# Mutating a nanobody against an MmcQ/YjbR family protein

The target was a bacterial MmcQ/YjbR family DNA-binding protein.

Target sequence: MIDEALFESENAQKNIEYVEQKYGDTLEYLWRKFPNNAIWRRKDNRKWYAALLKIPKSKLGLVSNECVEILNVKVDCAEIDFLVDCQKYFAGYHMNKKHWVTICLDGSVDFEELCERIDASYLLAKKRG

Starting nanobody, numbered sequentially along the chain: QVQLQESGGGLVQAGGSLRLSCAASGGTDSILVMGWFRQAPGKEREFVAASRRSDGSTYYADSVRGRFTISRDNAKNTVYLEMNSLKPEDTAVYYCAAAEFDFGYYDTPRAWQFWGQGTQVTVSS

Predicted complex (target, then binder):
Amino acid sequence: MIDEALFESENAQKNIEYVEQKYGDTLEYLWRKFPNNAIWRRKDNRKWYAALLKIPKSKLGLVSNECVEILNVKVDCAEIDFLVDCQKYFAGYHMNKKHWVTICLDGSVDFEELCERIDASYLLAKKRG
Amino acid sequence: QVQLQESGGGLVQAGGSLRLSCAASGGTDSILVMGWFRQAPGKEREFVAASRRSDGSTYYADSVRGRFTISRDNAKNTVYLEMNSLKPEDTAVYYCAAAEFDFGYYDTPRAWQFWGQGTQVTVSS
Repeated sequence: MIDEALFESENAQKNIEYVEQKYGDTLEYLWRKFPNNAIWRRKDNRKWYAALLKIPKSKLGLVSNECVEILNVKVDCAEIDFLVDCQKYFAGYHMNKKHWVTICLDGSVDFEELCERIDASYLLAKKRG
Repeated sequence: QVQLQESGGGLVQAGGSLRLSCAASGGTDSILVMGWFRQAPGKEREFVAASRRSDGSTYYADSVRGRFTISRDNAKNTVYLEMNSLKPEDTAVYYCAAAEFDFGYYDTPRAWQFWGQGTQVTVSS
């Protein structure tokens, strides 16, 4: 049986494969009304460490009617002002903006960097504070 | 981790009032939204009310709008549900819930990450 992903971009699909291979986690689609919103959470403490969404670019402040797939990850609070450039990295969409950033999955951030961000977020999601 | 403790449930006559409390502890800085669900016997858990941390915005299920009020004391990490004009159909176990994310859609229990044990509210006719 073919289980087609709802996310179409190459890096979203590769991120899904990466997370399944490394952490054994699969996406959770929590909202039936919003099938383009999915999350990953740690098994041990149930904390979210990443989310995949498909959103209009205008929601990120870009001048475009096109949709883009995005990856939300936790980052160190000290990195936020540093990482957010409003081109590749944005303040966390639908997330606590002190702890989360949004990355466009449009090819501007390469797959190796995306994996590093997922891994860092996974580790941050284990910490209590 | 985040723990939620409800209190204030009980038995009340129809038309009466009751106030529920939910105290959050353990890593609460990451919480963006707290709210209430309820579950009557033989029914699915249903959304009641939510309070957004960032601006204090409140959201209510249609069945309770105008009768219930959610409020928040950020210093105590506590939310309250003031229930007025209670009806027998409000009888349920009331659960406090919290989430680290705010997607603007509060009626889906699976999207809420932390849950209390529940407190029984019984409204007699």

Every structure and binding outcome here was computed, with no experimental measurement behind it.

## 1. Glu100→Ser

The binder was changed by Glu100→Ser in CDR3, and the predicted consequence was impaired binding. Glu100 had only grazed the target's Lys47, yet the mutant could not be placed reliably on the target. Losing a negative charge near a lysine may have mattered, but so faint a contact explained little. The starting design remained the running best.

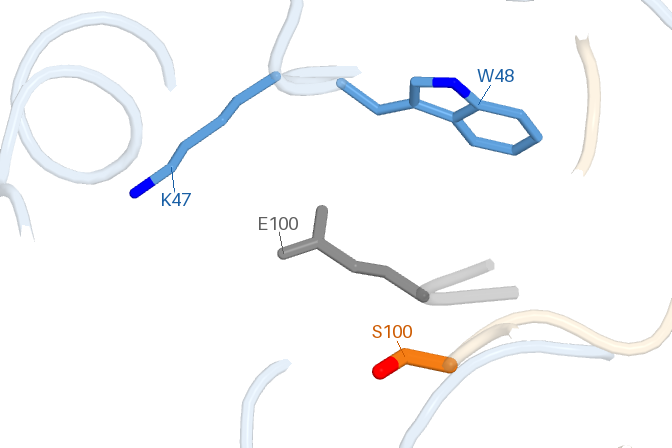
Glu100→Ser beside target Lys47 and Trp48, with the old side chain in gray, the new one in orange and target residues in blue. Throughout, dashed lines are the polar contacts of just the one model drawn; some don't hold up in repeat predictions, and the text doesn't count them.

## 2. Leu32→Phe

With Leu32→Phe in CDR1, the binder's predicted affinity fell. Leu32 had rested against the target's Met95 and Asn96, whereas the mutant had no dependable binding mode. A large, wholly nonpolar ring may have been a poor fit there. The leucine was kept.

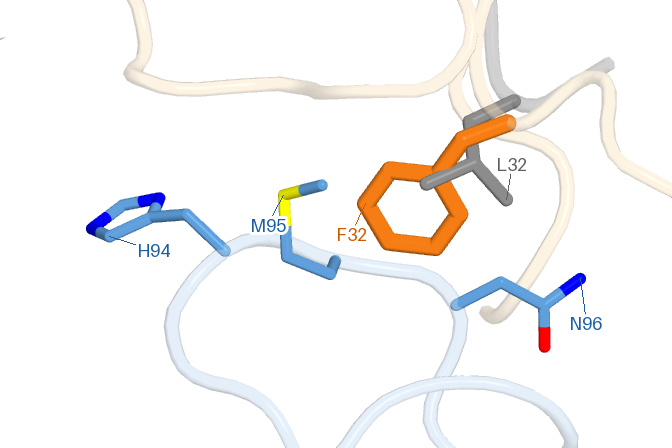
Leu32→Phe beside target His94, Met95 and Asn96.

## 3. Phe103→Val

Edited by Phe103→Val in CDR3, the binder was predicted to bind about as strongly as the running best. Phe103 had touched the target's Trp31, Trp48, Leu53, His94 and Met95. The smaller valine reached only Trp31 and His94, while the binder's Tyr105 gained a contact with target Lys33.

The ring's broad reach therefore seemed to be worth less than it looked. With no gain, the mutation was not carried forward.

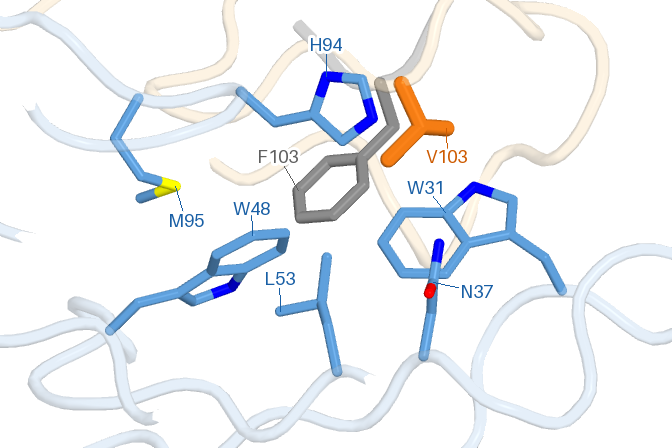
Phe103→Val among target Trp31, Asn37, Trp48, Leu53, His94 and Met95.

## 4. Asp102→Leu

Asp102→Leu, in CDR3, was expected to weaken the complex. The backbone of Asp102 had formed a hydrogen bond with the backbone of target His94, and no trustworthy arrangement emerged for the mutant. Leucine has the same backbone groups, so that bond alone did not explain the loss. Perhaps aspartate helped hold the loop in shape, and it stayed in the design.

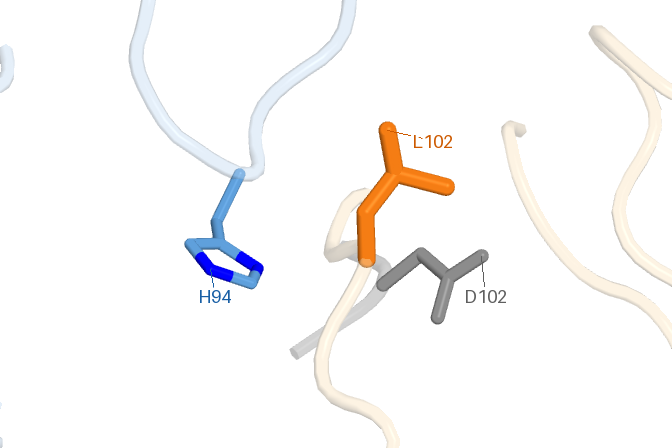
Asp102→Leu beside target His94.

## 5. Phe101→Leu

The binder received Phe101→Leu in CDR3, and what followed was a decline in predicted binding. Phe101 had nestled against the target's Trp48, Met95 and Trp100, but the mutant's position on the target was uncertain. Leucine is also hydrophobic, which suggested that this tryptophan-lined patch needed the size or flat face of an aromatic ring. Phe101 was retained.

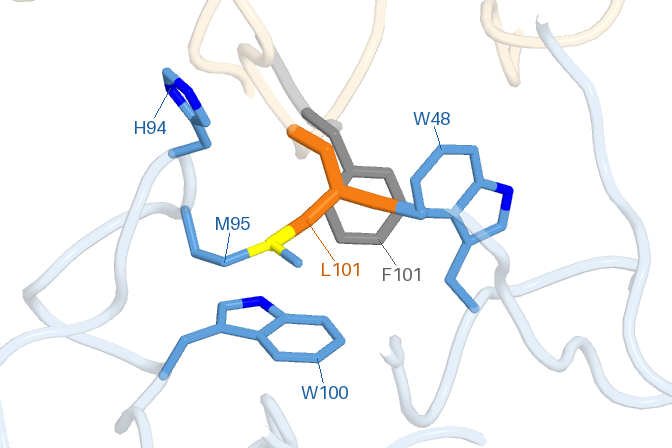
Phe101→Leu among target Trp48, His94, Met95 and Trp100.

## 6. Asp102→Pro

When the binder carried Asp102→Pro, its computed affinity dropped. A convincing complex, with the backbone bond to target His94, was no longer found. Proline lacks an amide hydrogen and restricts the backbone, but leucine had also fared poorly, so the loss of aspartate itself may have been the shared cause. The running best stood.

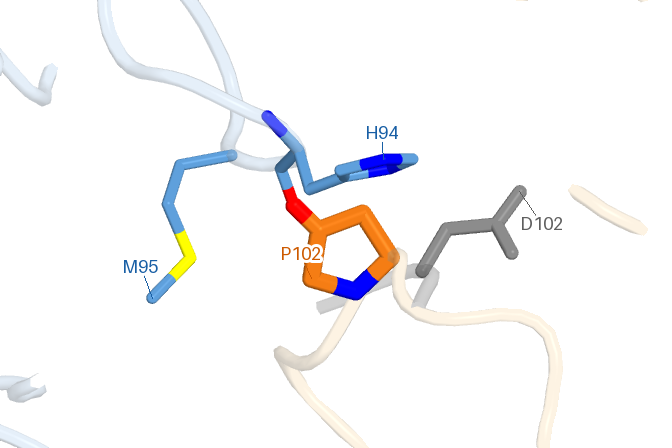
Asp102→Pro beside target His94 and Met95.

## 7. Asp102→Ile

With Asp102→Ile, the binder was predicted to hold the target less strongly, and the mutation was dropped. Where aspartate had supported backbone pairing with target His94, isoleucine gave no settled placement. Like leucine and proline, it removed a short, charged side chain that may have stabilized CDR3.

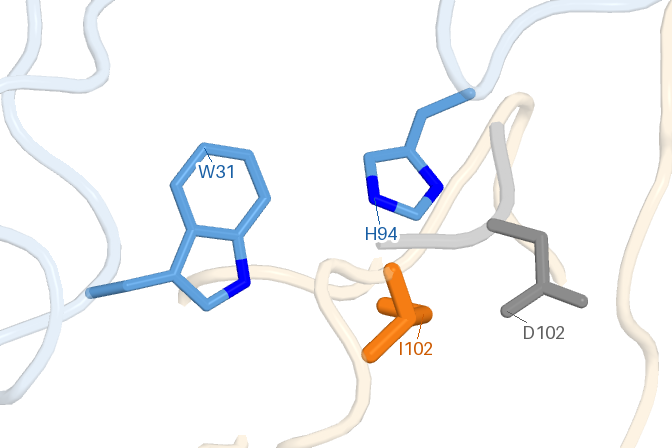
Asp102→Ile near target Trp31 and His94.

## 8. Leu32→His

Leu32→His was expected to leave the complex about as stable as before. Histidine kept leucine's contacts with the target's Met95 and Asn96. Elsewhere, the backbone of binder Asp29 gained a hydrogen bond to target His99, and binder Glu100 formed a salt bridge with target Lys74.

Being smaller and more polar than phenylalanine, histidine may have fitted more easily beside the asparagine. The added contacts brought no net benefit, so Leu32 stayed.

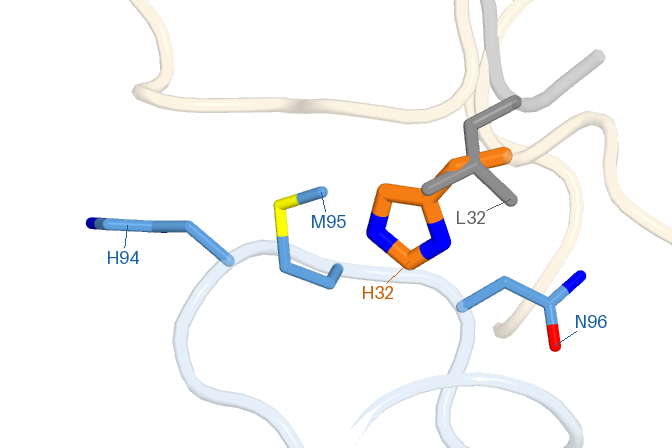
Leu32→His beside target His94, Met95 and Asn96.

## 9. Ala111→Gly

The binder was altered by Ala111→Gly in CDR3, and predicted binding suffered. Ala111 had lain against the target's Leu30 and Trp31, while the mutant could not be positioned with any certainty. Glycine removes the methyl group and frees the backbone, and either change could have loosened this part of the interface. Alanine was kept.

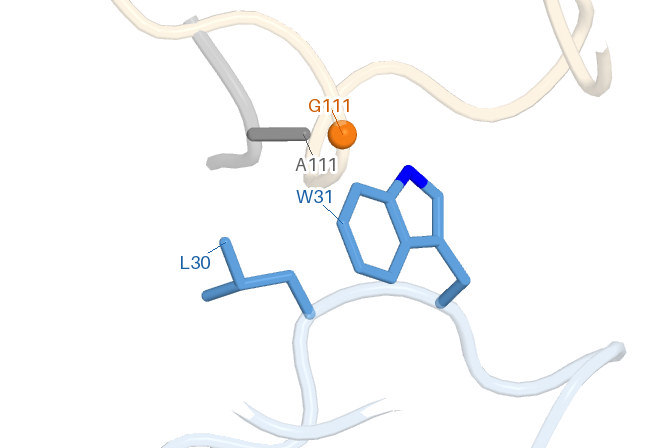
Ala111→Gly beside target Leu30 and Trp31.

## 10. Phe103→Asn

Once the binder carried Phe103→Asn, its predicted affinity rose greatly. Asparagine gave up the ring's contacts with the target's Trp48, Leu53 and Met95 but kept Trp31 and His94. It also reached Phe34 and made a hydrogen bond to Asn37.

The binder's Phe101 gained contacts with target Trp31 and His94 and lost the one with target Trp100. Binder Arg110 came close to target Arg41, a potentially unfavorable meeting of positive charges.

Valine had also shrunk this position without helping, so the gain probably came from giving Asn37 a polar partner, perhaps aided by the resettling of Phe101. This mutant became the running best.

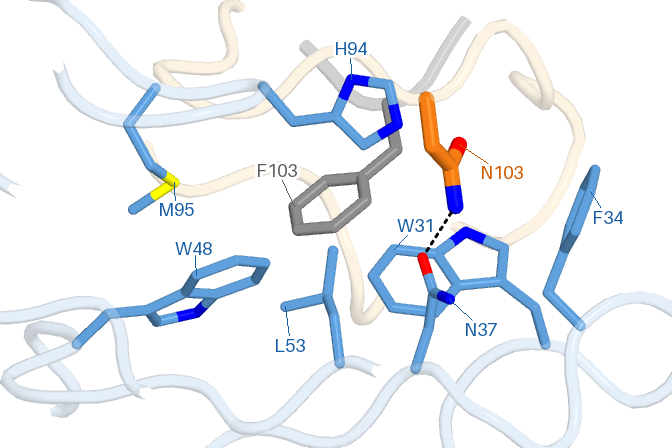
Phe103→Asn among target Trp31, Phe34, Asn37, Trp48, Leu53, His94 and Met95.

## 11. Asp102→Pro

Edited by Asp102→Pro, now alongside Asn103, the binder was predicted to bind far less strongly. In the running best, the backbone of Asp102 hydrogen-bonded to both the backbone and the side chain of target His94. The mutant yielded no credible complex. The improved neighbor evidently had not made aspartate dispensable, and Asp102 was retained.

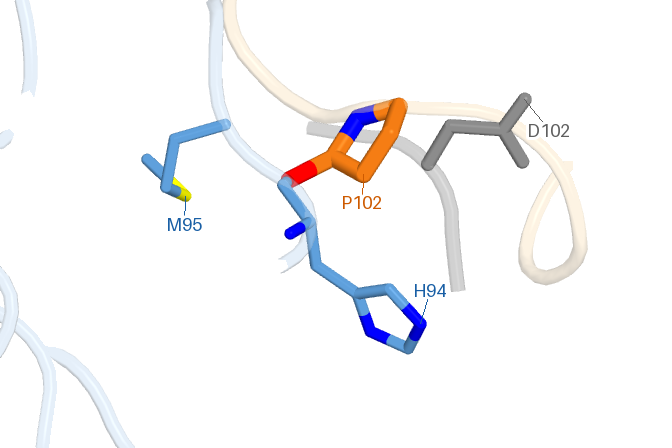
Asp102→Pro next to target His94 and Met95.

## 12. Tyr105→Glu

Tyr105→Glu, in CDR3, was expected to strengthen the complex. Tyrosine had leaned on the target's Trp31, Lys33 and Phe34. Glutamate preserved those contacts, added Arg32, and hydrogen-bonded to the backbone of Arg32 and Lys33.

Nearby, binder Asp107 gained a salt bridge with target Arg32. Binder Thr108 formed a hydrogen bond to the backbone of target Leu30, and binder Ala111 came to rest against that leucine.

A carboxylate accepts hydrogen bonds well from backbone amides, and its charge probably suited this positively charged loop. The mutant, carrying Asn103 and Glu105, became the running best.

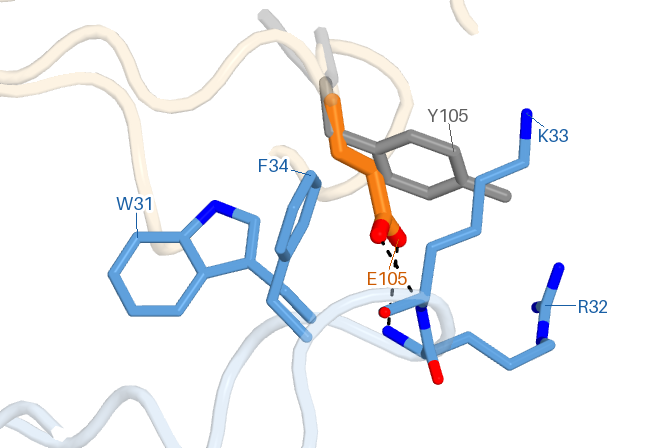
Tyr105→Glu against target Trp31, Arg32, Lys33 and Phe34.

## 13. Thr108→Val

The binder was changed by Thr108→Val in CDR3, with essentially no net effect on predicted binding. Swapping a hydroxyl for a methyl traded the hydrogen bond to the backbone of target Leu30 for nonpolar contact with Leu30 and Trp31. The salt bridge between binder Asp107 and target Arg32 disappeared, as did the contact between binder Ala111 and Leu30. The gains and losses apparently balanced, and Thr108 stayed.

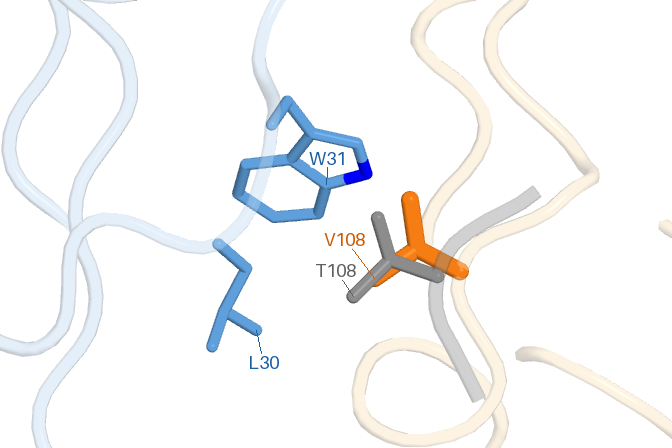
Thr108→Val beside target Leu30 and Trp31.

## 14. Asn103→Met

With Asn103→Met, the binder's computed affinity fell sharply. Methionine still touched the target's Trp31, Phe34 and His94, but it merely pressed against Asn37, where asparagine had made a hydrogen bond. Together with the phenylalanine and valine results, this suggested that polar pairing mattered more here than hydrophobic bulk. Asn103 was kept.

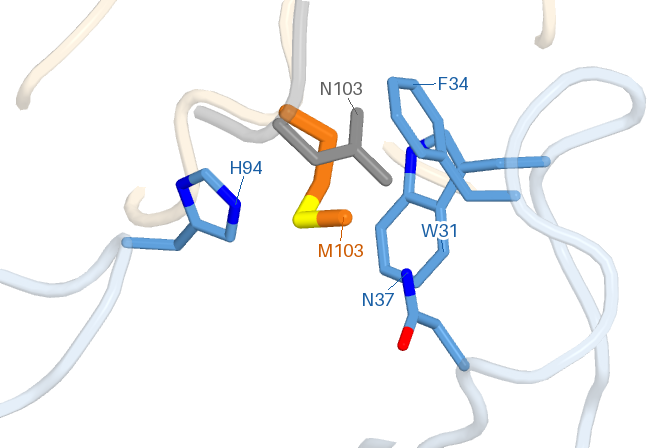
Asn103→Met among target Trp31, Phe34, Asn37 and His94.

## 15. Ala99→Gly

Edited by Ala99→Gly in CDR3, the binder was predicted to bind about as strongly as before. Neither residue made a lasting contact with the target. Unlike the methyl of Ala111, this one lay off the interface, which may be why it could be spared. The running best was unchanged.

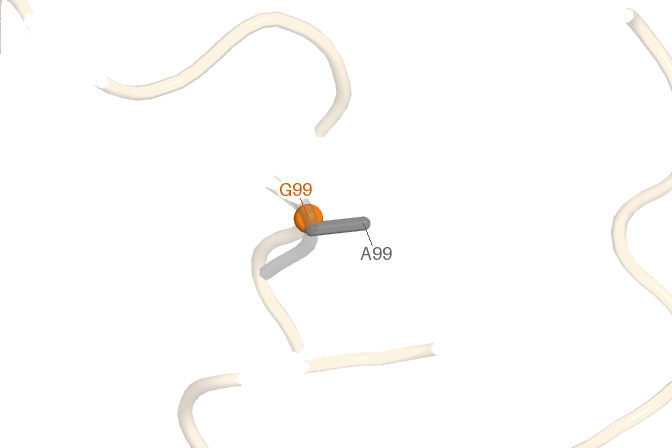
Ala99→Gly, with no target residue close enough to be drawn.

## 16. Glu100→Leu

Glu100→Leu was expected to weaken the complex severely. Glu100 had only brushed the target's His94, Met95 and Asn96, yet the mutant had no reliable placement. As with serine, the contacts did not account for the loss. Glutamate may have contributed through its charge or by supporting the loop, and it was retained.

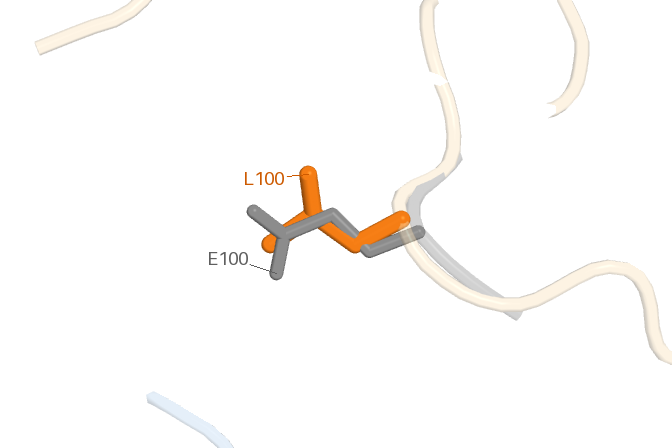
Glu100→Leu laid onto the earlier design's pose, with no target residue close enough to be drawn.

## 17. Leu32→Ser

The binder received Leu32→Ser, and a large loss of predicted binding followed. Serine exchanged leucine's contact with target Met95 for a hydrogen bond to the backbone of target Asn96. Binder Glu105 also lost its side-on contact with target Arg32, and binder Asp107 its salt bridge to that arginine.

Since histidine had been tolerated and phenylalanine had not, this position seemed to need a medium-sized side chain that could cover Met95. Leu32 stayed.

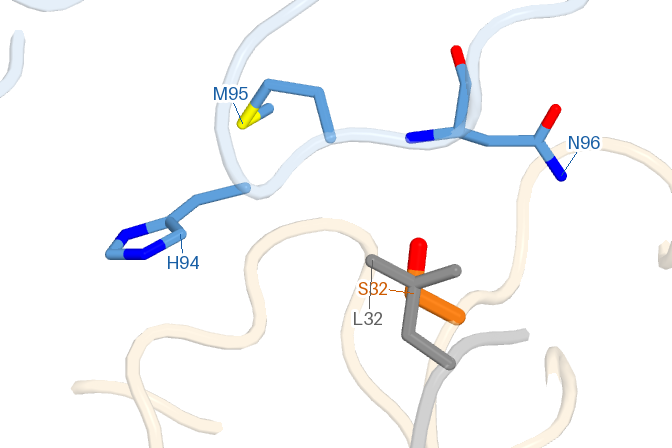
Leu32→Ser beside target His94, Met95 and Asn96.

## The final design

The best design overall was mutant 12, which combined Phe103→Asn and Tyr105→Glu. It was predicted to bind far better than the starting nanobody, and its interface was modelled with confidence.

Final sequence: QVQLQESGGGLVQAGGSLRLSCAASGGTDSILVMGWFRQAPGKEREFVAASRRSDGSTYYADSVRGRFTISRDNAKNTVYLEMNSLKPEDTAVYYCAAAEFDNGEYDTPRAWQFWGQGTQVTVSS

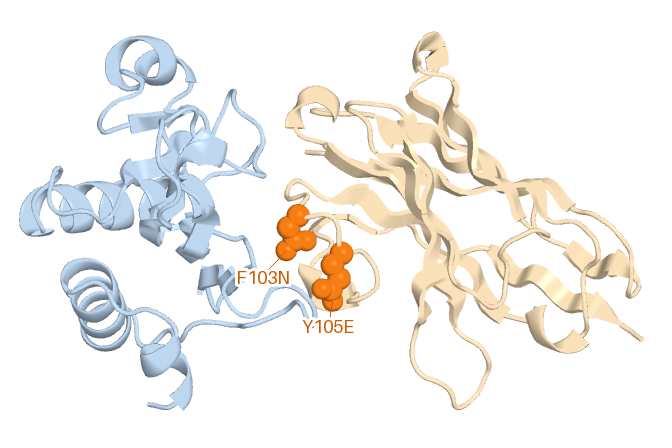
The whole final complex, with the target in pale blue, the binder in pale orange and the side chains that differ from the start as orange spheres.

## What this target wants from a binder

The predictions favored an interface built mainly on CDR3, gripping the target's Leu30 to Phe34 loop and the stretch around His94 and Met95. At its center, they favored an aromatic ring at binder position 101, set against target Trp31, Trp48, Leu53, His94 and Met95. Next to it belonged Asp102, with its backbone bonded to target His94, and a compact polar asparagine at 103 to pair with target Asn37.

Along the target's Arg32 and Lys33, the predictions favored acidic residues, with binder Glu105 bonding to the backbone and binder Asp107, which was never varied, bridging to the arginine. They also favored keeping the binder's Glu100, the methyl of Ala111 against target Leu30 and Trp31, and a medium-sized residue at binder position 32 over target Met95. Valine at 108 and glycine at 99 were tolerated without benefit.

The binder changes to avoid, by these predictions, were nonpolar residues at 102 or 103, serine or leucine at 100, leucine at 101, glycine at 111, and phenylalanine or serine at 32.